Biochemist: What surface of the target does this binder cover?

Structural biologist: Mainly the N-terminal helix of citrate lyase holo-[acyl-carrier protein] synthase from Eubacteriales, plus neighbouring strands and loops. The structures and binding effects we discuss are all predicted, not measured.

Biochemist: The target sequence is: MNNTKISKLQEILEGREKRAHLQKKLLETYNIPLASFTLNIPGPEKNSPILKKIHHIGASILEEELRKRSIPLIYSETNESAAGPEQFFCIDWDATSIKRLTVSIEEKDDLGRLFDFDVFNENGSQISRQLLGLQGRKCLLCHEKPAICSRNKSHSLEELLKAVYNTIKDYESKK

The starting minibinder, 65 residues long, is: QPIRMSPRFARRLLRFLANENANFDDFARSLDADDARAVRRLYRRADGDKERMLDALEEIVYRYR

Modelled complex:
Amino acid sequence: MNNTKISKLQEILEGREKRAHLQKKLLETYNIPLASFTLNIPGPEKNSPILKKIHHIGASILEEELRKRSIPLIYSETNESAAGPEQFFCIDWDATSIKRLTVSIEEKDDLGRLFDFDVFNENGSQISRQLLGLQGRKCLLCHEKPAICSRNKSHSLEELLKAVYNTIKDYESKK
Amino acid sequence: QPIRMSPRFARRLLRFLANENANFDDFARSLDADDARAVRRLYRRADGDKERMLDALEEIVYRYR
């Protein structure tokens, strides 16, 4: 049994469980909708300096959009673990409207494909793109839906990671 | 068919896989119905081989975020 692999998986999964616990606590404490922000980064490395910078950019975009619309951000908290940088936003606004805003961020920004905003209503139910009649996220490598690519195993982990870092490289070259 | 896993379920599965003496049927019975179905499907596809199950879990964990 590969102890290094087991140890790395344990650390990532502990981070994800901590995220789930914190999310539940925030929903119970504030009783308003919540956005949970992570990066859509496959593979074991989630915490490099560039990935933390990308995460901060996405969080700042959401904060600015809320400010521009005078939408109350009641509480926000960052969390770092082996699962990567995470930030929660407890937002006093309609959950469906929050989801439409986060989808807009994911689709308009050059880094948006790397952003992963999960939105939950005050009861803890996730608001999906499909619930809103929106198109699902696109595959990083092709124009197909990610479910089709995943079912067919069309892309290796290495190919997906290359697409992630090419997206970052393209963003930095335009600055 | 993708296997959906909560972090809690995935941690329990990883703990089972790391324990050389753990009995699969006892582990599966400790789970709720949906998780038990998922892990039994994984076990069958792996032919009961814990190393193959670990590789499958690794792929799930790395691809889901």

I'm deciding whether to order a mutant with L54A and V61I. Does it bind better or worse?

Structural biologist: In the binder's fourth helix, Leu54 rests on target Met1, Lys5 and Ile6, and Val61 on Leu9, Ile12 and Leu13. Predicted binding is worse. Ile61 keeps its partners, but Ala54 only grazes Met1. Lost packing is the likely cost, though the substitutions aren't separated.

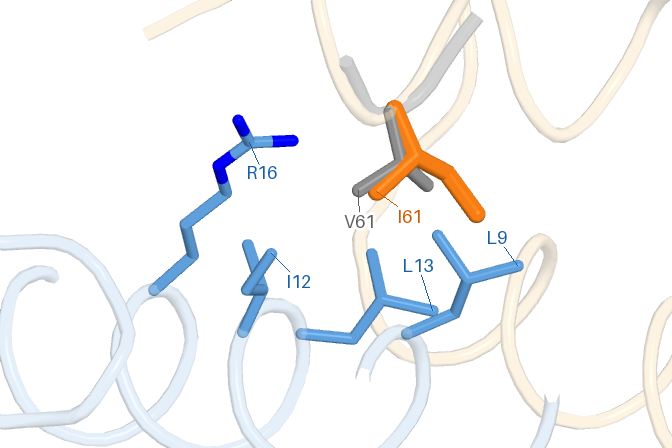
V61I beside target Leu9, Ile12, Leu13 and Arg16, with the old side chain gray, the new one orange and target residues blue. The close-ups each come from a single predicted structure, whose polar contacts are dashed; the text counts only contacts that most of the models share.

Biochemist: Does L17I with L54I improve binding?

Structural biologist: Leu17, in the binder's first helix, just brushes target Met1, while Leu54 contacts Met1, Lys5 and Ile6. No, predicted binding is far worse. Ile17 still brushes Met1, and Ile54 loses it. Isoleucine branches close to the backbone, which may suit either helical position poorly.

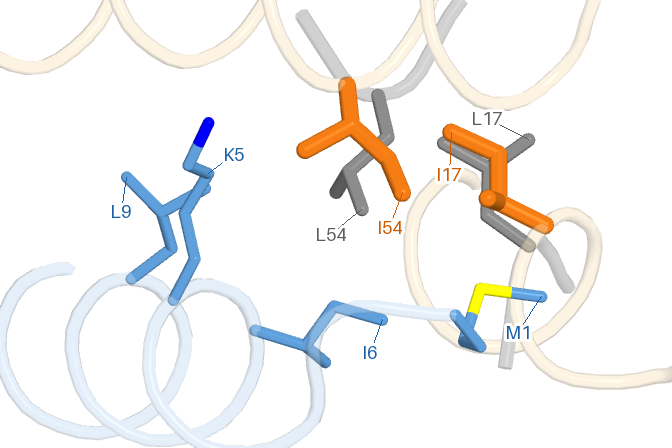
L54I and L17I near target Met1, Lys5, Ile6 and Leu9.

Biochemist: What happens to affinity with R65N?

Structural biologist: The binder's terminal Arg65 forms salt bridges with target Asp116 and Asp118 and hydrogen-bonds to Thr38, but lies near positive Arg19. Predicted affinity rises, making this the current lead. Asn65 hydrogen-bonds to Thr38, Asp116 and the Leu39 backbone, and its own backbone bonds to Arg19. Relieving repulsion while keeping polar contacts probably outweighs the lost salt bridges.

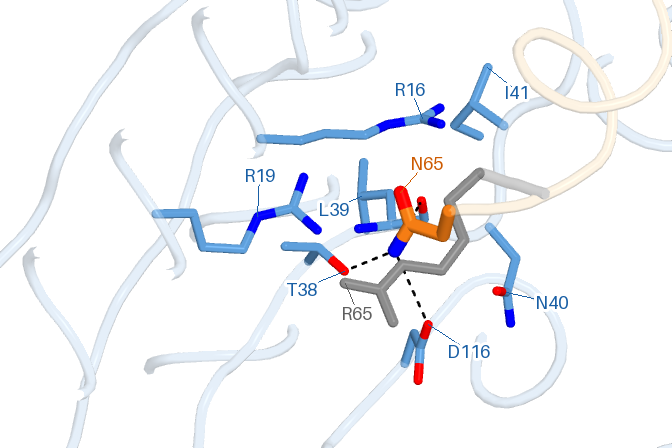
R65N among target Arg16, Arg19, Thr38, Leu39 and Asp116.

Biochemist: Would L17F bind better or worse than the current lead?

Structural biologist: Leu17 hardly reaches target Met1. Modelled binding drops. Phe17 does pack against Met1, but binder Ala18 loses target Ile6, so the ring may disturb the neighbouring fit.

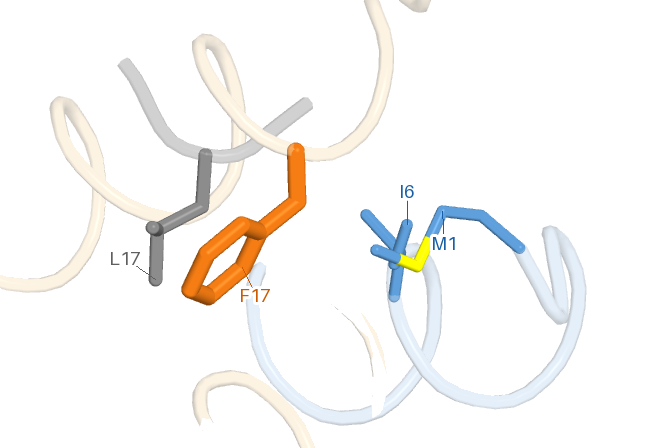
L17F near target Met1 and Ile6.

Biochemist: Does Y62N with Y64D help?

Structural biologist: Binder Tyr62 nestles against target Leu9, Ile12, Gly43, Pro44 and Leu157, while Tyr64 offers a backbone hydrogen bond to Arg16. No, the mutant is predicted to bind worse. Both new backbones bond to target Lys46, but Asn62 gives up Leu9, Ile12 and Leu157. I suspect the missing ring, although both substitutions could contribute.

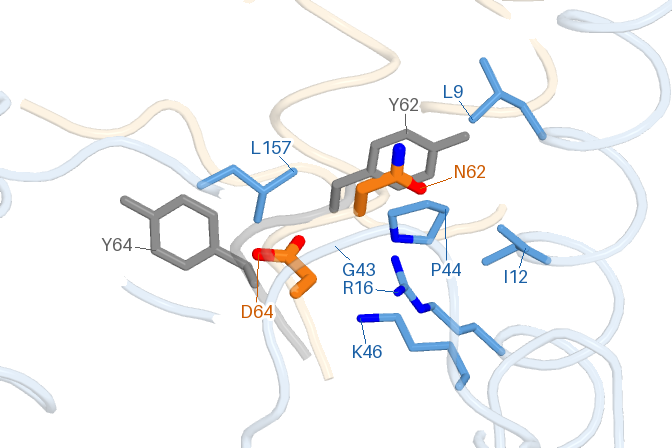
Y62N and Y64D with target Leu9, Ile12, Arg16, Pro44, Lys46 and Leu157.

Biochemist: How does affinity respond to V61L?

Structural biologist: Val61 sits on target Leu9, Ile12 and Leu13, its backbone bonded to Arg16. Computed affinity falls. Leu61 keeps all but Ile12, suggesting that shape matters on this patch as well as hydrophobicity.

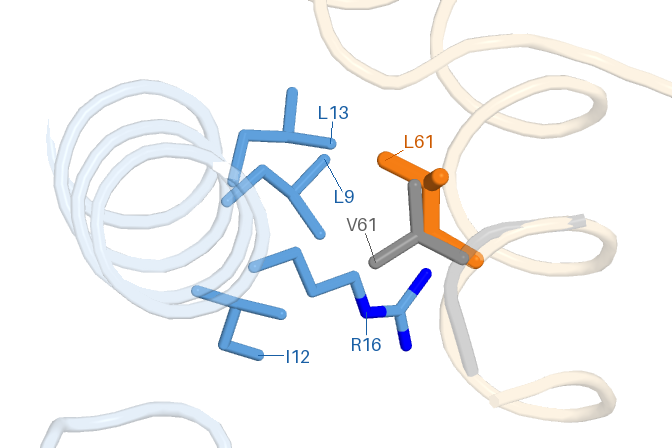
V61L against target Leu9, Ile12, Leu13 and Arg16.

Biochemist: Is Y64S with N65S worth ordering?

Structural biologist: Tyr64's backbone bonds to target Arg16, and Asn65 bonds to Arg19, Thr38, Leu39 and Asp116. Predicted binding is about the same, so the lead stays. Ser65 keeps Arg19 and Asp116 but loses the other two. Both serines make new bonds to Arg16, which may compensate.

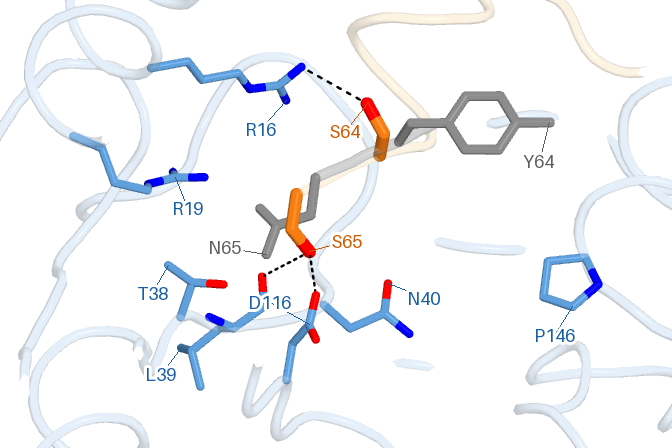
N65S and Y64S near target Arg16, Arg19, Thr38 and Asp116.

Biochemist: Does F9A with Y64D strengthen binding?

Structural biologist: Binder Phe9 has no lasting target contact, and Tyr64 has its backbone bond to target Arg16. Yes, predicted binding goes up, and both substitutions join the lead. Ala9 makes no steady contact either, and Asp64 keeps the same bond, so contacts don't explain the gain. An acid near Arg16 may help, but neither substitution can be credited alone.

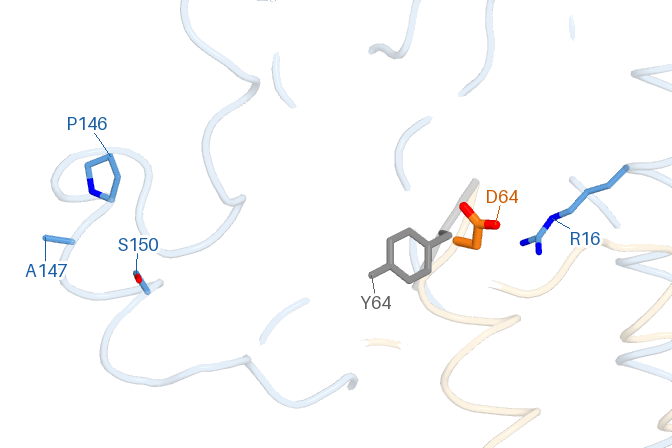
Y64D near target Arg16, Pro146, Ala147 and Ser150.

Biochemist: What do Y62F and R63Y together do to affinity?

Structural biologist: Tyr62 lies among target Leu9, Ile12, Gly43, Pro44 and Leu157, and Arg63 hydrogen-bonds to the His155 backbone. Modelled affinity falls. Phe62 loses Leu157, while Tyr63 trades His155 for Pro42, Leu157 and Leu160. The added packing apparently fails to repay what the pair gives up.

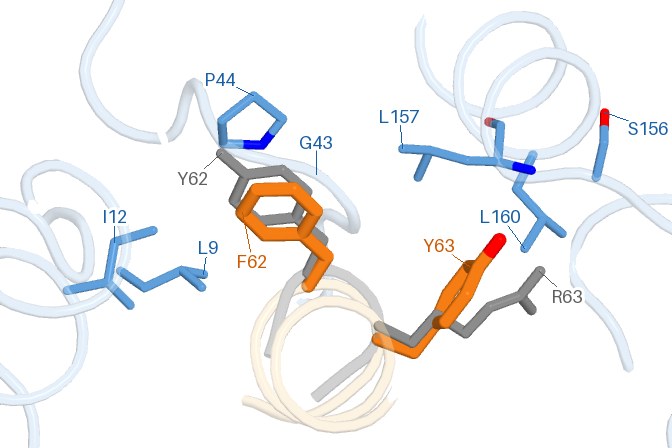
Y62F and R63Y with target Leu9, Ile12, Pro44, Leu157 and Leu160.

Biochemist: Would A10G be better or worse?

Structural biologist: Ala10, in the binder's first helix, rests against target Leu13. Better; predicted binding improves, and this becomes the current lead. Gly10 scarcely touches Leu13, but binder Pro7 now packs there, while binder Arg11 loses its salt bridge to target Glu14. Glycine usually destabilizes helices, but here removing a methyl may let the helix settle more favorably.

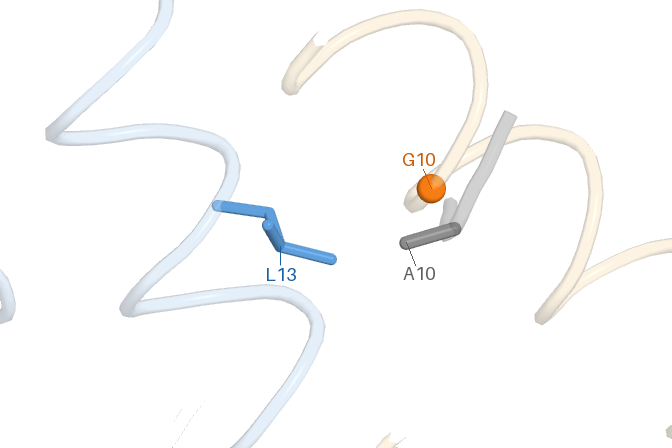
A10G beside target Leu13.

Biochemist: Does R11K improve binding?

Structural biologist: Binder Arg11 hydrogen-bonds to target Gln10, lies along Leu13 and Glu14, and pairs with Glu17. No, computed binding stays about the same. Lys11 loses Gln10 but keeps the rest, so a long, positive side chain seems sufficient.

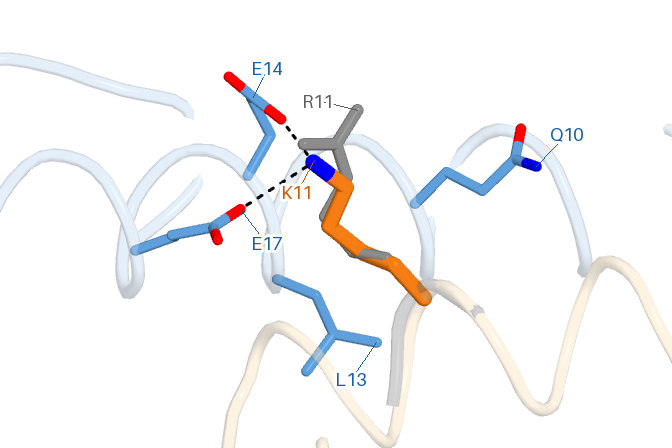
R11K with target Gln10, Leu13, Glu14 and Glu17.

Biochemist: What happens to affinity with L14Q?

Structural biologist: Binder Leu14 packs against target Ile6, Leu9 and Gln10. Predicted affinity falls sharply. Gln14 loses Leu9, and binder Arg11 loses its hydrogen bonds to Gln10. Pressing a polar amide against this hydrophobic face probably costs it water without providing replacement partners.

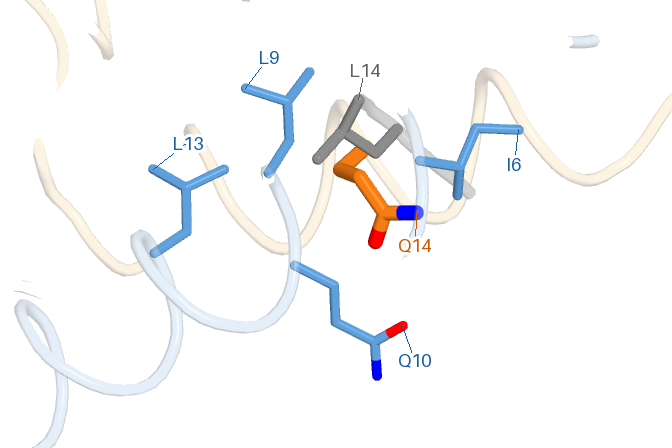
L14Q against target Ile6, Leu9, Gln10 and Leu13.

Biochemist: Should I order L54M?

Structural biologist: Leu54 touches target Met1, Lys5 and Ile6. The mutant is expected to bind worse. Met54 loses Lys5, and binder Leu14 loses Ile6. Every replacement so far sheds some of leucine's contacts, which suggests its shape fits particularly well.

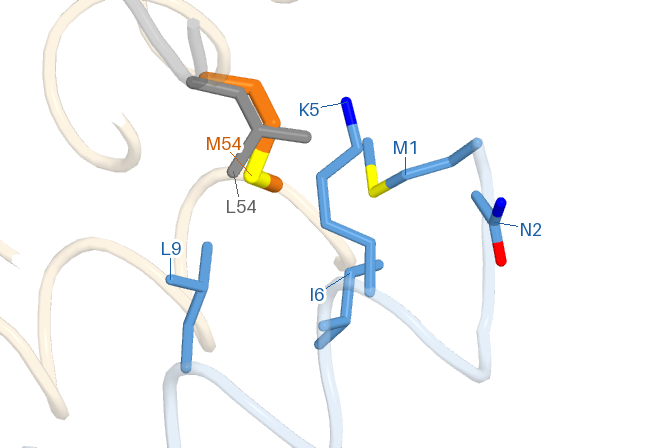
L54M near target Met1, Lys5, Ile6 and Leu9.

Biochemist: Does E59S help?

Structural biologist: Glu59, in the binder's fourth helix, has no persistent target contact. No, predicted binding is about the same. Ser59 has none either, so the charge seems dispensable.

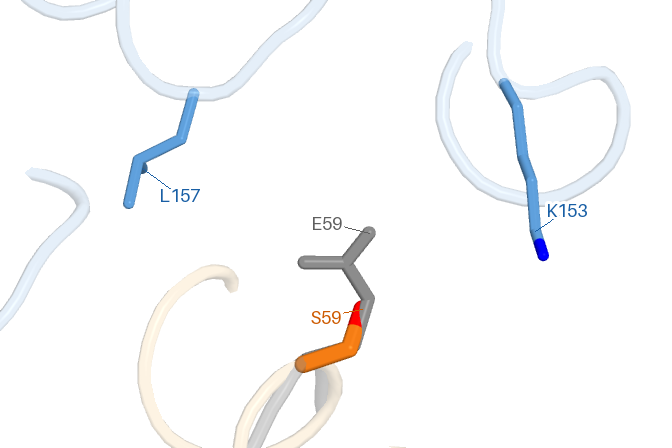
E59S near target Lys153 and Leu157.

Biochemist: And what does E59T do to affinity?

Structural biologist: It replaces the same unengaged glutamate. Modelled affinity holds steady. Thr59 finds no partner, and binder Tyr62 loses target Leu157 without evident cost, so that contact may be minor.

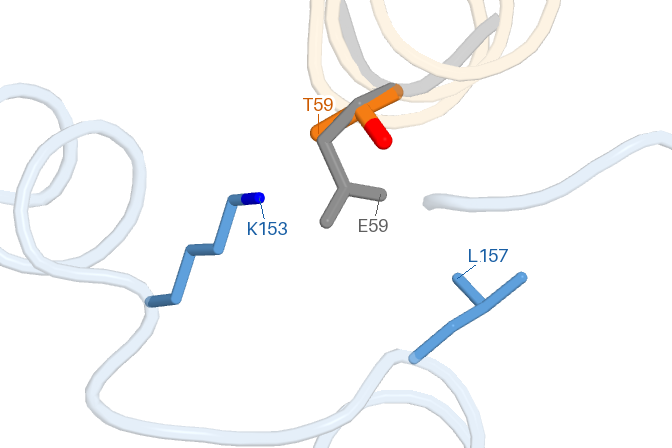
E59T near target Lys153 and Leu157.

Biochemist: Would E58R be better or worse than the current lead?

Structural biologist: Binder Glu58 packs on target Lys5 and Leu9 and forms a salt bridge with Lys5. Worse; predicted binding drops. Arg58 keeps the packing but puts positive charge beside Lys5, probably turning attraction into repulsion.

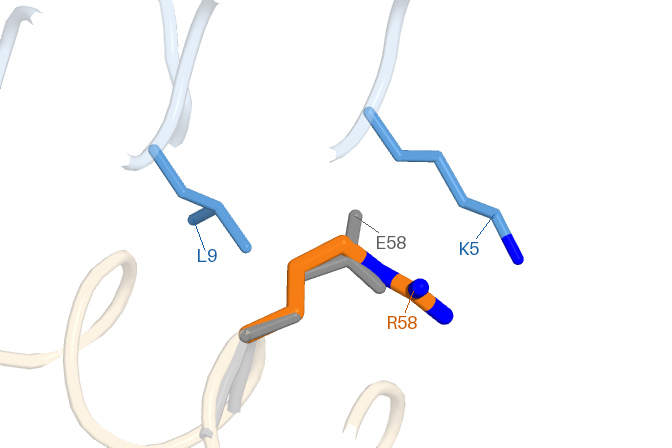
E58R beside target Lys5 and Leu9.

Biochemist: Does E51M with L54W improve binding?

Structural biologist: Binder Glu51 rests on target Met1 and hydrogen-bonds to its backbone, while Leu54 covers Met1, Lys5 and Ile6. No, computed binding is far worse. Met51 makes no stable contact, and Trp54 touches Ile6 and Leu9 instead. Losing both holds on Met1 is a plausible cause, though I can't divide the blame.

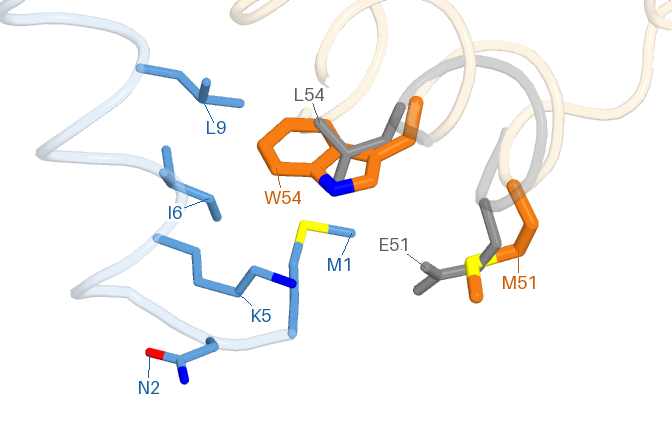
L54W and E51M near target Met1, Lys5, Ile6 and Leu9.

Biochemist: What happens to affinity with D64E?

Structural biologist: Asp64 bonds to target Arg16 through its backbone. Predicted affinity holds steady. Glu64 preserves that bond and the charge, which probably explains the tolerance, although binder Asn65 loses target Thr38.

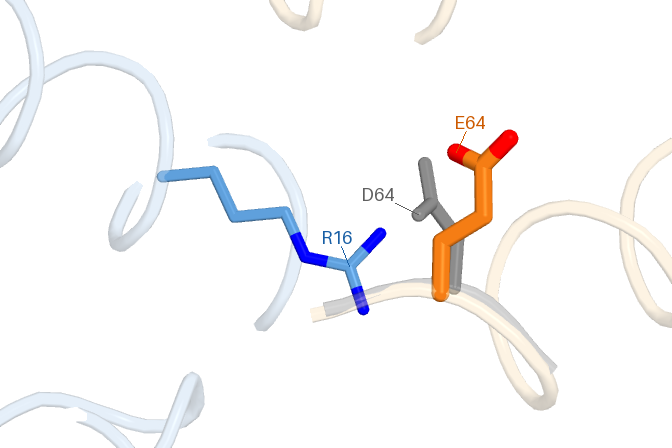
D64E beside target Arg16.

Biochemist: Is Q1D better or worse?

Structural biologist: Binder Gln1 only skims target Arg151. Neither; modelled binding is about the same. Asp1 also skims it, apparently too loosely for the opposite charges to matter.

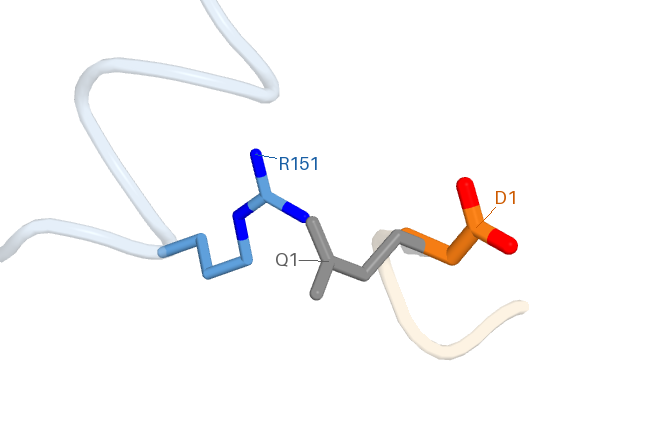
Q1D near target Arg151.

Biochemist: Which design comes out best overall?

Structural biologist: The one carrying R65N, F9A, Y64D and A10G. It is predicted to bind far better than the start, with a confidently modelled interface.

Its sequence is: QPIRMSPRAGRRLLRFLANENANFDDFARSLDADDARAVRRLYRRADGDKERMLDALEEIVYRDN

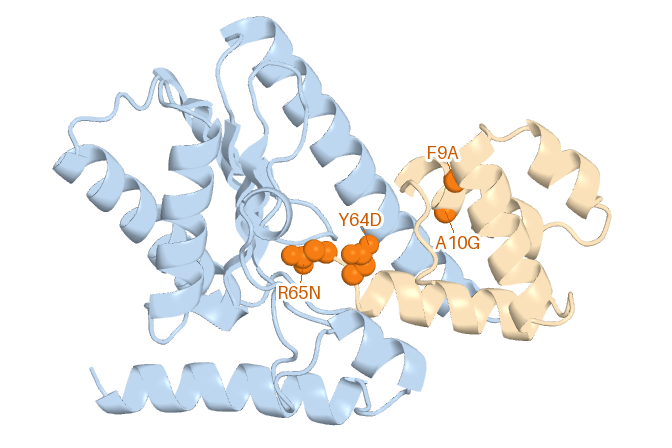
The final complex, with the target pale blue, the binder pale orange and side chains that differ from the start as orange spheres.

Biochemist: So what does this target want from a binder?

Structural biologist: The predictions favor closely fitted hydrophobic residues along its N-terminal helix: binder Leu14 on target Ile6 and Leu9, Leu54 on Met1 and Ile6, and Val61 on Leu9, Ile12 and Leu13. Binder Tyr62 bridges that helix and the target's Gly43 and Pro44, and glycine is preferred at binder position 10, facing Leu13.

Around that core, they favor an acid at binder position 58 for target Lys5, arginine or lysine at 11 for Glu17, and a small, neutral, polar residue at 65 near Arg19 and Asp116. The best design also retains Glu51 and Arg63 for their bonds to the target's backbone. Binder positions 1 and 59 tolerate the substitutions tried, and either acid serves at 64.

The predictions argue against a polar residue at binder position 14, extra bulk at 17, reshaping 54 or 61, and positive charge beside target Lys5 or Arg19.